Our target is a PIN domain nuclease from unclassified Candidatus Bathyarchaeota.

Here is its sequence: MKVIDSSALIKYVAKEENWETVETHIKEGCKTLELAIKETANALAKKTLKNEVTVELSKEIIAHLPKIVKIAPQTEQIPKALEIAAKHKITIYDALFIALAVNTSQQLLTSDEKQAGISEKYVTTILIL

And here is the starting antibody Fv, with each chain numbered sequentially: VH: EVQLVQSGAEVKKPGESLRISCKGSGYSFKNQFITWVRQMPGKGLEWMGRIGPANSKTNYSPSFQGHVTISADKSISTAYLQWSSLKASDTAMYYCARLRFFSASPLNYWGQGTLVTVSS VL: DIQMTQSPSSLSASVGDRVTITCRASQSINNYLNWYQQKPGKAPKLLIYAADSLQSGVPSRFSGSGSGTDFTLTISSLQPEDFATYYCQQTFYSPYYTFGQGTKVEIK

Backbone model:
Amino acid sequence: MKVIDSSALIKYVAKEENWETVETHIKEGCKTLELAIKETANALAKKTLKNEVTVELSKEIIAHLPKIVKIAPQTEQIPKALEIAAKHKITIYDALFIALAVNTSQQLLTSDEKQAGISEKYVTTILIL
Amino acid sequence: EVQLVQSGAEVKKPGESLRISCKGSGYSFKNQFITWVRQMPGKGLEWMGRIGPANSKTNYSPSFQGHVTISADKSISTAYLQWSSLKASDTAMYYCARLRFFSASPLNYWGQGTLVTVSS
Amino acid sequence: DIQMTQSPSSLSASVGDRVTITCRASQSINNYLNWYQQKPGKAPKLLIYAADSLQSGVPSRFSGSGSGTDFTLTISSLQPEDFATYYCQQTFYSPYYTFGQGTKVEIK
Repeated sequence: MKVIDSSALIKYVAKEENWETVETHIKEGCKTLELAIKETANALAKKTLKNEVTVELSKEIIAHLPKIVKIAPQTEQIPKALEIAAKHKITIYDALFIALAVNTSQQLLTSDEKQAGISEKYVTTILIL
Repeated sequence: EVQLVQSGAEVKKPGESLRISCKGSGYSFKNQFITWVRQMPGKGLEWMGRIGPANSKTNYSPSFQGHVTISADKSISTAYLQWSSLKASDTAMYYCARLRFFSASPLNYWGQGTLVTVSS
Repeated sequence: DIQMTQSPSSLSASVGDRVTITCRASQSINNYLNWYQQKPGKAPKLLIYAADSLQSGVPSRFSGSGSGTDFTLTISSLQPEDFATYYCQQTFYSPYYTFGQGTKVEIK
């Protein structure tokens, strides 16, 4: 079981470069936060404005995500996320995923180099570019 | 709404070539996985192969590797299944179907089927 | 090479009966198991995806359960229009997708 952040989940959903590698990890078991679902929805909304996906398909994608990743409670991660965000001068949003990984003693899967650089100080981190 | 429309029924002799088609409509074809499924008379569903969205990468069931060719023309949202030399054992119904969002997704849209009859 | 084995191969039941069809995978497929209904002369129709998720427009008398290797499709109260052949399918080992051999349901 690994924690997957929004950047890696969006790479998978949008079929960005190396999305197949993210799929392999999802099949092995991943959990995330509701924040990743919201950020994925935002990415899909931007794609609808560019006519790359329909609203109907986007809604179906979003409804399907909880079937392939587990959704962990977000509020429980906030105290640790605040410590990480303050120490490393990153947003609470990015720090929440690191906090989840720390609090559950799990690896973090990310597609963001800056996120990986910070996360590696706390947990084993898998970076997929 | 998403639709998959297949080419019409075919009656062929052994040794003839054939290409059947599956045209998608109602959404962009480029980011879709298209699969082909065979159903022999009175038999079950058999997955034949898949063509992916990026690079038109193909993957075949071991049973069909080398026996058929799967291809696509993204500019007209069309996938193809092709035989260079038909056999009587190729008599079957052939369906195209679309994977919904991911390579591990269900086949949620199906074409109407193309009946291929190969007899001498 | 993953095998998907359905049980039974065929069954007869009366309208109103509870019908259960099982599907066994030779290896774990987590929840990557789909169920399809096919009526004579028609294309297959998706009923259940992700083992237990009901596809939009499918009657609530259909349900799925299971994970890992053992899966079940249940029809809580069989209706005359449920005469069909039912197939399970794994999508875990993409790009390889394997169907079960099918279960024919006949109405008495």

Everything I say about binding is computed from predicted structures, and none of it is measured.

## Mutant 1: light-chain 31

We begin with light-chain p.Asn31Tyr in CDR-L1, where the asparagine hydrogen-bonds to the backbone of target Lys67. Its predicted effect on binding: probable impairment.

The mutant cannot be placed reliably on the target, so we have no new contacts to inspect. Perhaps a bulky ring cannot stand in for a small amide so close to the target's backbone. The starting design remains our baseline.

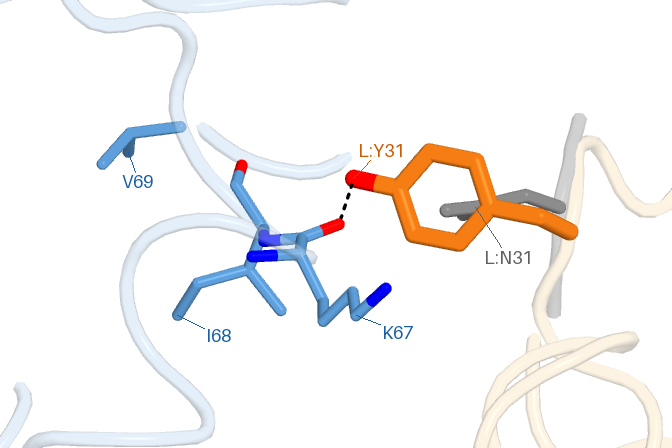
Light-chain p.Asn31Tyr, with the old side chain in gray, the new one in orange, and target Lys67, Ile68 and Val69 in blue. The close-ups each come from a single predicted structure, whose polar contacts are dashed; the discussion ignores those that don't recur across predictions.

## Mutant 2: both CDR3 loops

Now take heavy-chain p.Phe101His / light-chain p.Phe92Asp. The heavy-chain ring lies against target Leu57, Glu60, Ile61 and His64, and its backbone bonds to target Lys15. The light-chain residue holds target Lys27 through packing and a backbone hydrogen bond. Swap in this pair and we end up with a weaker predicted binder.

No dependable structure emerges. Trading nonpolar rings for polar groups may cost packing, but we cannot apportion the blame.

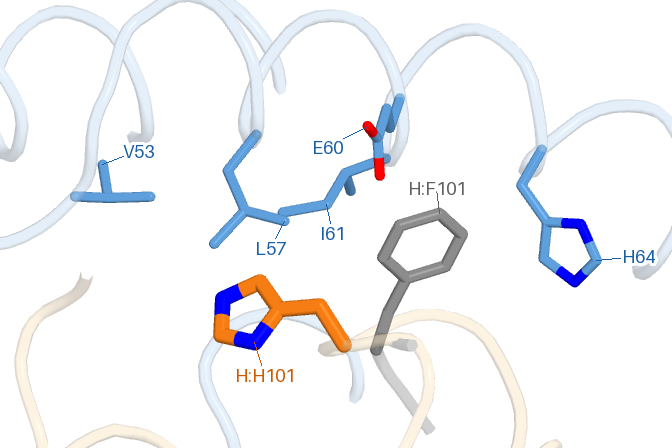
Heavy-chain p.Phe101His beside target Leu57, Glu60, Ile61 and His64.

## Mutant 3: heavy-chain 102

Next door in CDR-H3, heavy-chain p.Phe102Leu replaces a ring that touches target Tyr12, Val13, His64 and Ile68. Judged against the baseline, it confers improved predicted binding.

Leucine keeps target Tyr12 and Val13 but leaves the others, and heavy-chain Phe101 comes off target Glu60. Losing contacts hardly explains a gain, though a smaller, more flexible hydrophobic group may fit this patch more comfortably. We carry the leucine forward.

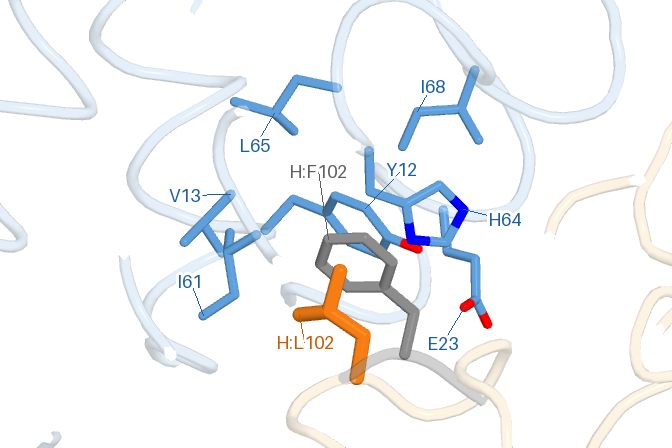
Heavy-chain p.Phe102Leu among target Tyr12, Val13, His64 and Ile68.

## Mutant 4: position 31 in both chains

Consider heavy-chain p.Asn31Gln / light-chain p.Asn31Tyr. The first asparagine uses its backbone to bond to target Lys15, while the second bonds to the backbone of target Lys67. The pair is predicted to be strongly unfavorable for binding.

The docking is too uncertain to interpret. Since that tyrosine also hurts alone, it is the natural suspect, although the glutamine may add to the damage.

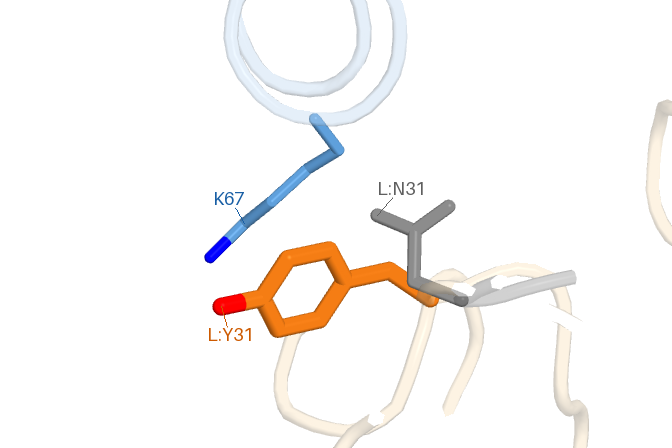
Light-chain p.Asn31Tyr next to target Lys67.

## Mutant 5: neighbors in CDR-H3

Here we have heavy-chain p.Arg100Phe/p.Phe101His. The arginine forms a salt bridge with target Glu60 and leans on target Leu57. The old phenylalanine touches target Val13, Leu57 and Ile61, with a backbone bond to target Lys15. The computed verdict: probable improvement.

The antibody shifts, and the jobs get redistributed. Heavy-chain Phe100 covers target Glu60, Ile61 and His64. Heavy-chain His101 hydrogen-bonds to the backbone of target Tyr12 and Val13 and nestles against target Lys15 and Trp19. Target Glu60 finds a new salt-bridge partner in heavy-chain Arg98, and heavy-chain Lys57 pairs with target Glu20.

My reading is that a ring at position 100 takes over the helix face, freeing the histidine for polar work, though neither mutation is tested alone. Both join the baseline.

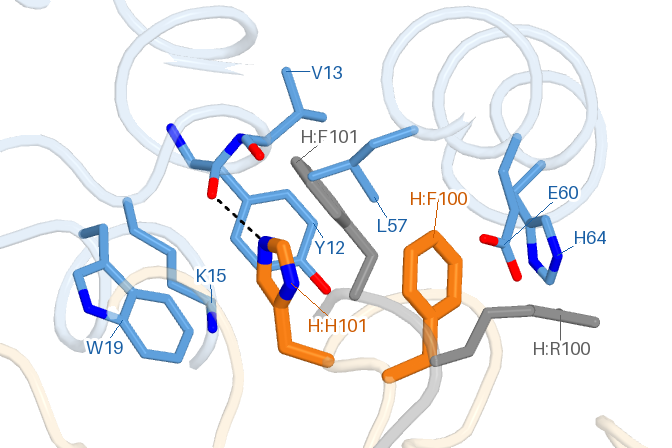
Heavy-chain p.Arg100Phe/p.Phe101His near target Tyr12, Trp19, Glu60 and His64, with the old binder laid onto the new pose.

## Mutant 6: two light-chain rings

Light-chain p.Tyr32Arg/p.Phe92His changes two rings that rest against target Lys27; the phenylalanine also bonds to it through its backbone. Swap these in and the antibody ends up a far weaker predicted binder.

We get no trustworthy placement. Still, aromatic rings suit the hydrocarbon stem of a lysine, whereas an arginine could repel its charged tip.

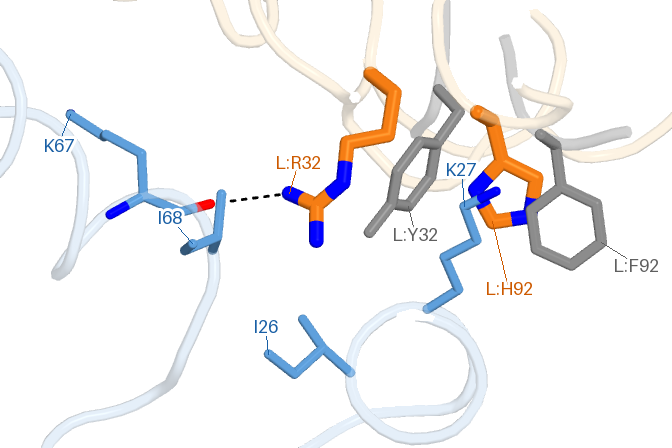
Light-chain p.Tyr32Arg/p.Phe92His with target Ile26, Lys27, Lys67 and Ile68.

## Mutant 7: polar residues in CDR-H3

In heavy-chain p.Ser103Asn/p.Asn108Thr, the outgoing serine touches and hydrogen-bonds to target His64, and the outgoing asparagine bonds to target Glu60. Relative to the baseline, the pair confers diminished predicted binding.

The new asparagine reaches target Glu23 and Lys27 and makes backbone bonds to target Tyr12 and His64, but the threonine finds no lasting partner. The antibody moves, and heavy-chain Asn31 and Phe33 let go of target Lys15. Those losses may outweigh the gains.

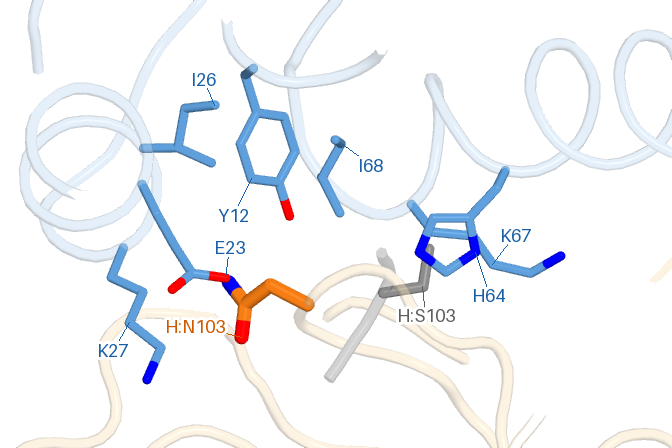
Heavy-chain p.Ser103Asn among target Tyr12, Glu23, Lys27 and His64.

## Mutant 8: leucine and proline

What about heavy-chain p.Phe100Leu / light-chain p.Ser94Pro? The phenylalanine covers target Glu60, Ile61 and His64, and the serine hydrogen-bonds to target Lys27. This combination is modelled as unfavorable for binding.

Leucine meets the same residues as the ring, but proline, with no hydroxyl, only grazes the lysine. Heavy-chain His101 also slips from target Trp19 and the Tyr12 backbone toward target Ile61. Either mutation could be responsible.

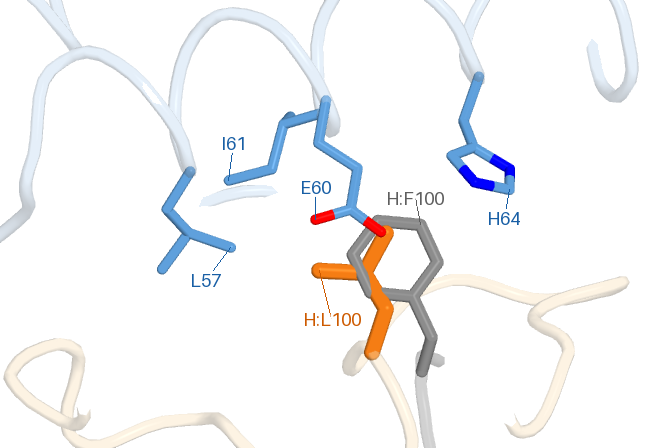
Heavy-chain p.Phe100Leu against target Leu57, Glu60, Ile61 and His64.

## Mutant 9: heavy-chain 31 and 33

Over in CDR-H1 comes heavy-chain p.Asn31Arg/p.Phe33Tyr. The asparagine bonds to target Lys15 and the backbone of target Glu52, and the phenylalanine sits on target Lys15 and Trp19. The prediction for this pair: probable impairment.

In a shifted complex, arginine bonds to the backbone of target Lys15, while tyrosine retains only target Trp19. The bridge from heavy-chain Arg98 to target Glu60 breaks. Added bulk and positive charge near that lysine may be pushing the loop out of place.

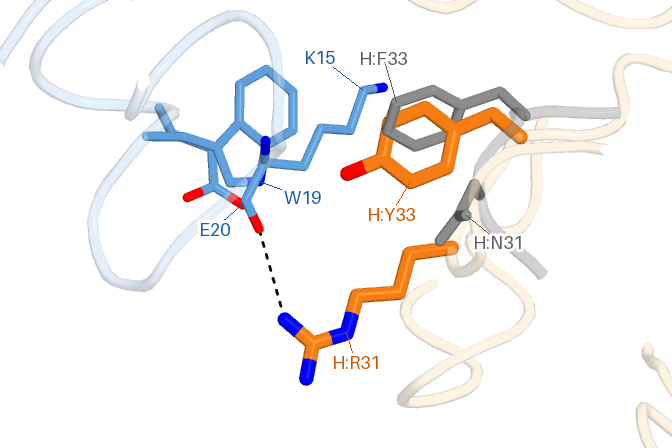
Heavy-chain p.Asn31Arg/p.Phe33Tyr near target Lys15, Trp19 and Glu20, with the old binder laid onto the new pose.

## Mutant 10: heavy-chain 32

Between those positions, heavy-chain p.Gln32Arg replaces a glutamine that merely brushes target Lys15 and Leu57. Swap it in and the predicted binding ends up much weaker.

The arginine settles on target Leu57, but its two neighbors lose target Lys15, and heavy-chain Arg98 again loses target Glu60. So a residue that does little itself can matter greatly, probably because a long, charged replacement disturbs those around it.

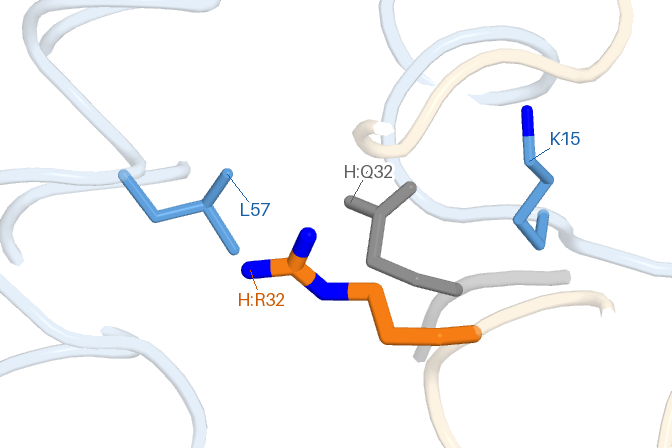
Heavy-chain p.Gln32Arg beside target Lys15 and Leu57.

## Mutant 11: heavy-chain 28

Heavy-chain p.Ser28Lys alters a serine with no consistent hold on the target. Compared with the baseline, it confers reduced computed binding.

The lysine reaches target Asn51, touching it and forming a hydrogen bond, while heavy-chain Ser103 loses a bond to target His64. A flexible contact at the rim may be poor compensation for one nearer the center.

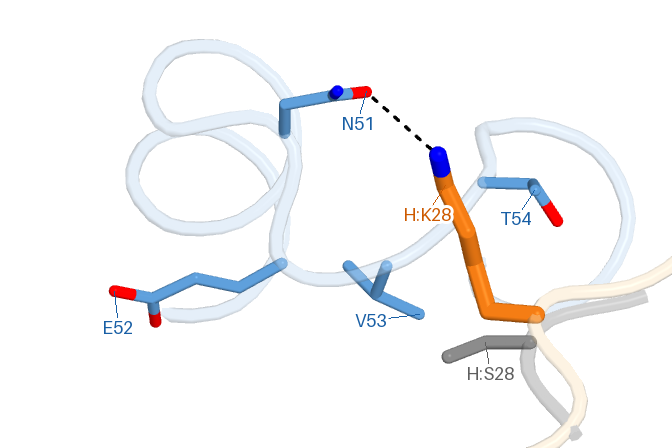
Heavy-chain p.Ser28Lys alongside target Asn51, Glu52, Val53 and Thr54.

## Mutant 12: both CDR1 loops

Heavy-chain p.Asn31Leu / light-chain p.Tyr32Phe removes polar groups from the asparagine bonding to target Lys15 and Glu52 and the tyrosine lying on target Lys27. The pair is expected to be unfavorable for binding.

Phenylalanine preserves the lysine contact, and leucine exchanges hydrogen bonds for packing against target Val53 and Leu57. Heavy-chain His101 and Ser103 also lose bonds to target Tyr12 and His64, respectively. The extra hydrophobic contact apparently does not repay that cost.

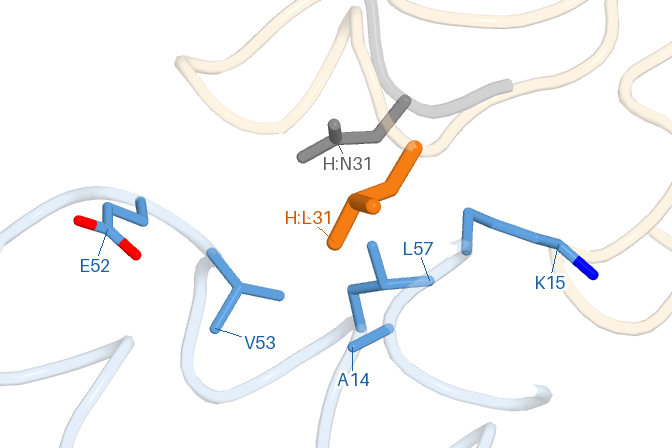
Heavy-chain p.Asn31Leu among target Lys15, Glu52, Val53 and Leu57.

## Mutant 13: aspartate and tyrosine

Heavy-chain p.Asn31Asp / light-chain p.Phe92Tyr changes that same asparagine, the partner of target Lys15 and Glu52, plus the phenylalanine holding target Lys27. The modelled effect on binding: probable improvement.

Aspartate keeps the backbone bond to target Lys15 and touches target Leu57, while tyrosine holds target Lys27 as before. The bond to target Glu52 goes, as does one from heavy-chain Asn108 to target Glu60. These contacts do not explain the gain. Negative charge near target Lys15 may help, but so may the new hydroxyl. Both mutations enter the baseline.

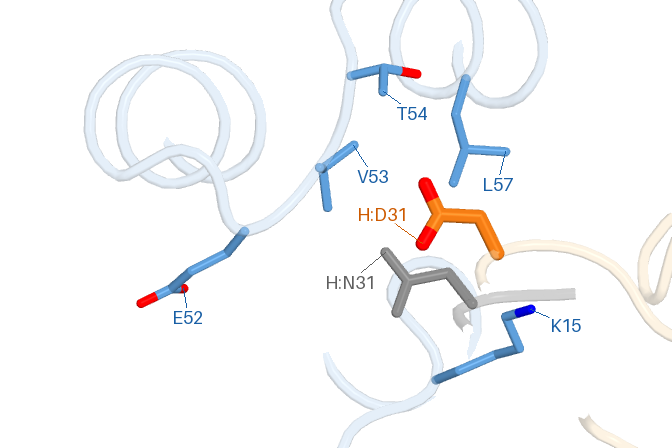
Heavy-chain p.Asn31Asp near target Lys15, Glu52 and Leu57.

## Mutant 14: isoleucine and tryptophan

Now try heavy-chain p.Gln32Ile / light-chain p.Tyr92Trp. The glutamine skims target Lys15, Leu57 and Glu60, and the tyrosine engages target Lys27. Put these in and we have a far weaker predicted binder.

Tryptophan maintains the tyrosine's contacts, and isoleucine hardly reaches target Leu57. But the antibody shifts, and heavy-chain Asp31 and Phe33 release target Lys15. The resemblance to mutant 10 points toward heavy-chain position 32, without clearing the tryptophan.

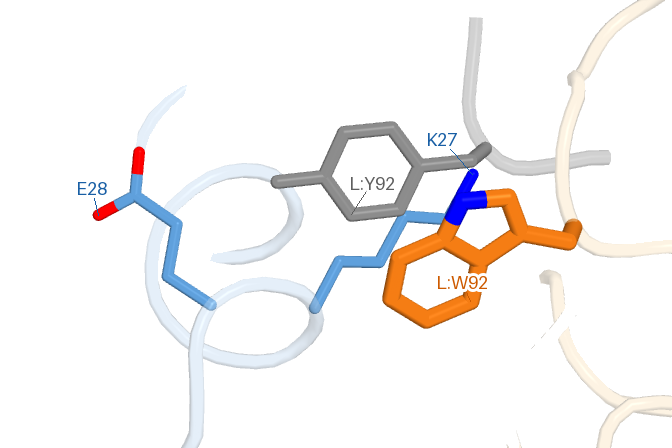
Light-chain p.Tyr92Trp beside target Lys27 and Glu28.

## Mutant 15: beside the lysines

With heavy-chain p.Phe33Tyr / light-chain p.Tyr92Asp, we alter the ring on target Lys15 and Trp19 and a ring on target Lys27. Judged against the baseline, this confers greatly diminished predicted binding.

No reliable arrangement appears, and neither mutation is ever tested alone. You might expect aspartate to suit a lysine, yet both mutants carrying it here lose ground, so the ring's packing may matter more than charge.

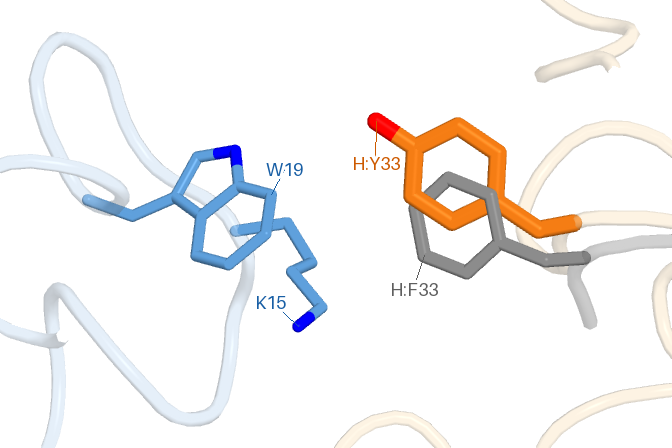
Heavy-chain p.Phe33Tyr with target Lys15 and Trp19.

## Mutant 16: larger side chains

Heavy-chain p.Ser105Tyr / light-chain p.Tyr32Trp enlarges a serine that just grazes target Glu23 and a tyrosine resting on target Lys27. The pair is computed to be highly unfavorable for binding.

Both new rings find partners: tyrosine meets target His64 and Ile68, and tryptophan meets target Ile26, Lys27 and Ile68. However, the complex rearranges, and heavy-chain His101 no longer lies against target Lys15 and Trp19. The added bulk plausibly levers CDR-H3 out of position.

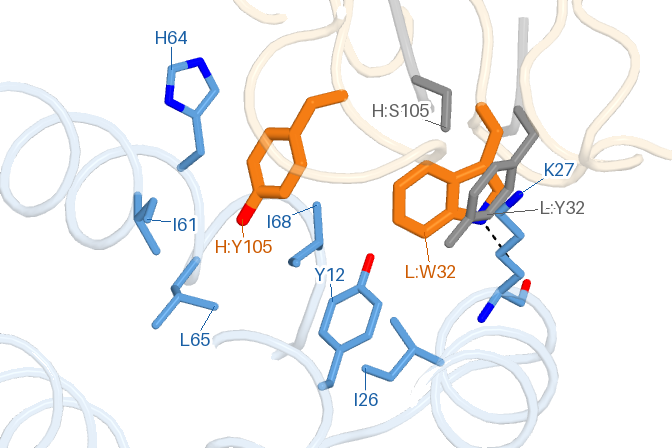
Heavy-chain p.Ser105Tyr / light-chain p.Tyr32Trp among target Ile26, Lys27, His64 and Ile68.

## Mutant 17: CDR-H2 and CDR-L1

Heavy-chain p.Gly52Asp / light-chain p.Tyr32Trp changes a glycine with no stable target contact, along with that same tyrosine on target Lys27. The predicted result: probable impairment.

Aspartate forms a salt bridge with target Lys15, and tryptophan touches target Lys27 and Ile68. Meanwhile, heavy-chain Asp31 loses its bond to target Lys15, and heavy-chain Ser103 turns from target His64 to Glu23. The new interactions seem to displace useful ones, and the baseline stands.

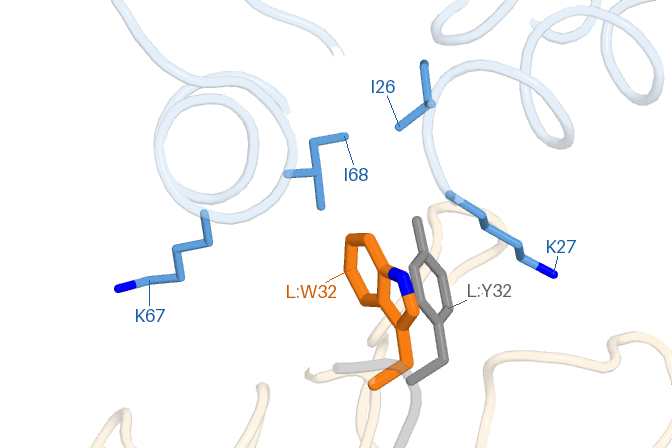
Light-chain p.Tyr32Trp near target Ile26, Lys27, Lys67 and Ile68.

## What this target wants

Our best design is therefore mutant 13, carrying heavy-chain p.Asn31Asp/p.Arg100Phe/p.Phe101His/p.Phe102Leu and light-chain p.Phe92Tyr. Its predicted binding is far better than the starting design's, with moderate confidence in the modelled interface.

Here is its sequence: VH: EVQLVQSGAEVKKPGESLRISCKGSGYSFKDQFITWVRQMPGKGLEWMGRIGPANSKTNYSPSFQGHVTISADKSISTAYLQWSSLKASDTAMYYCARLFHLSASPLNYWGQGTLVTVSS VL: DIQMTQSPSSLSASVGDRVTITCRASQSINNYLNWYQQKPGKAPKLLIYAADSLQSGVPSRFSGSGSGTDFTLTISSLQPEDFATYYCQQTYYSPYYTFGQGTKVEIK

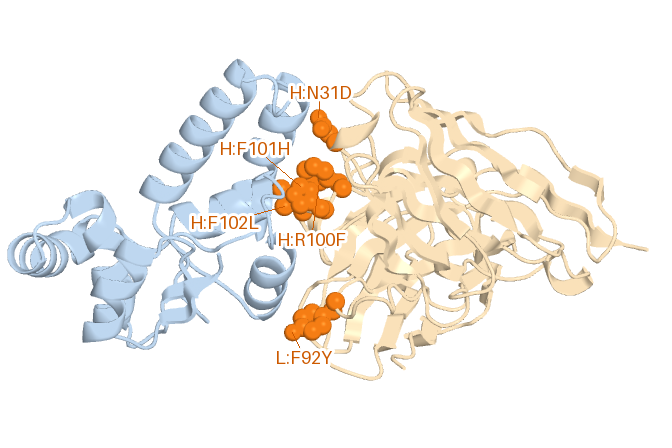
The whole final complex, with the target pale blue, the binder pale orange, and side chains that differ from the start as orange spheres.

So what should you take away? The predictions favor an interface centered on heavy-chain CDR-H3. It has phenylalanine at 100 against the target helix bearing Glu60, Ile61 and His64, and histidine at 101 bonding to the backbone of target Tyr12 and Val13. Leucine is preferred to phenylalanine at heavy-chain 102, the only gain we can assign to a single mutation. Small, polar heavy-chain Ser103 holds target His64, while heavy-chain Arg98 and Lys57 pair with target Glu60 and Glu20.

On either side, the predictions favor keeping hold of a target lysine. For target Lys15, that means heavy-chain Asp31 and Phe33, with glutamine between them. For target Lys27, it means moderately sized aromatic rings, here tyrosines, at light-chain 32 and 92.

They disfavor extra positive charge in CDR-H1 and tyrosine at light-chain 31. On the less direct evidence of paired mutations, they also disfavor charged residues or tryptophan at light-chain 32 and 92. Above all, be wary of a larger side chain that wins a contact of its own while dislodging its neighbors.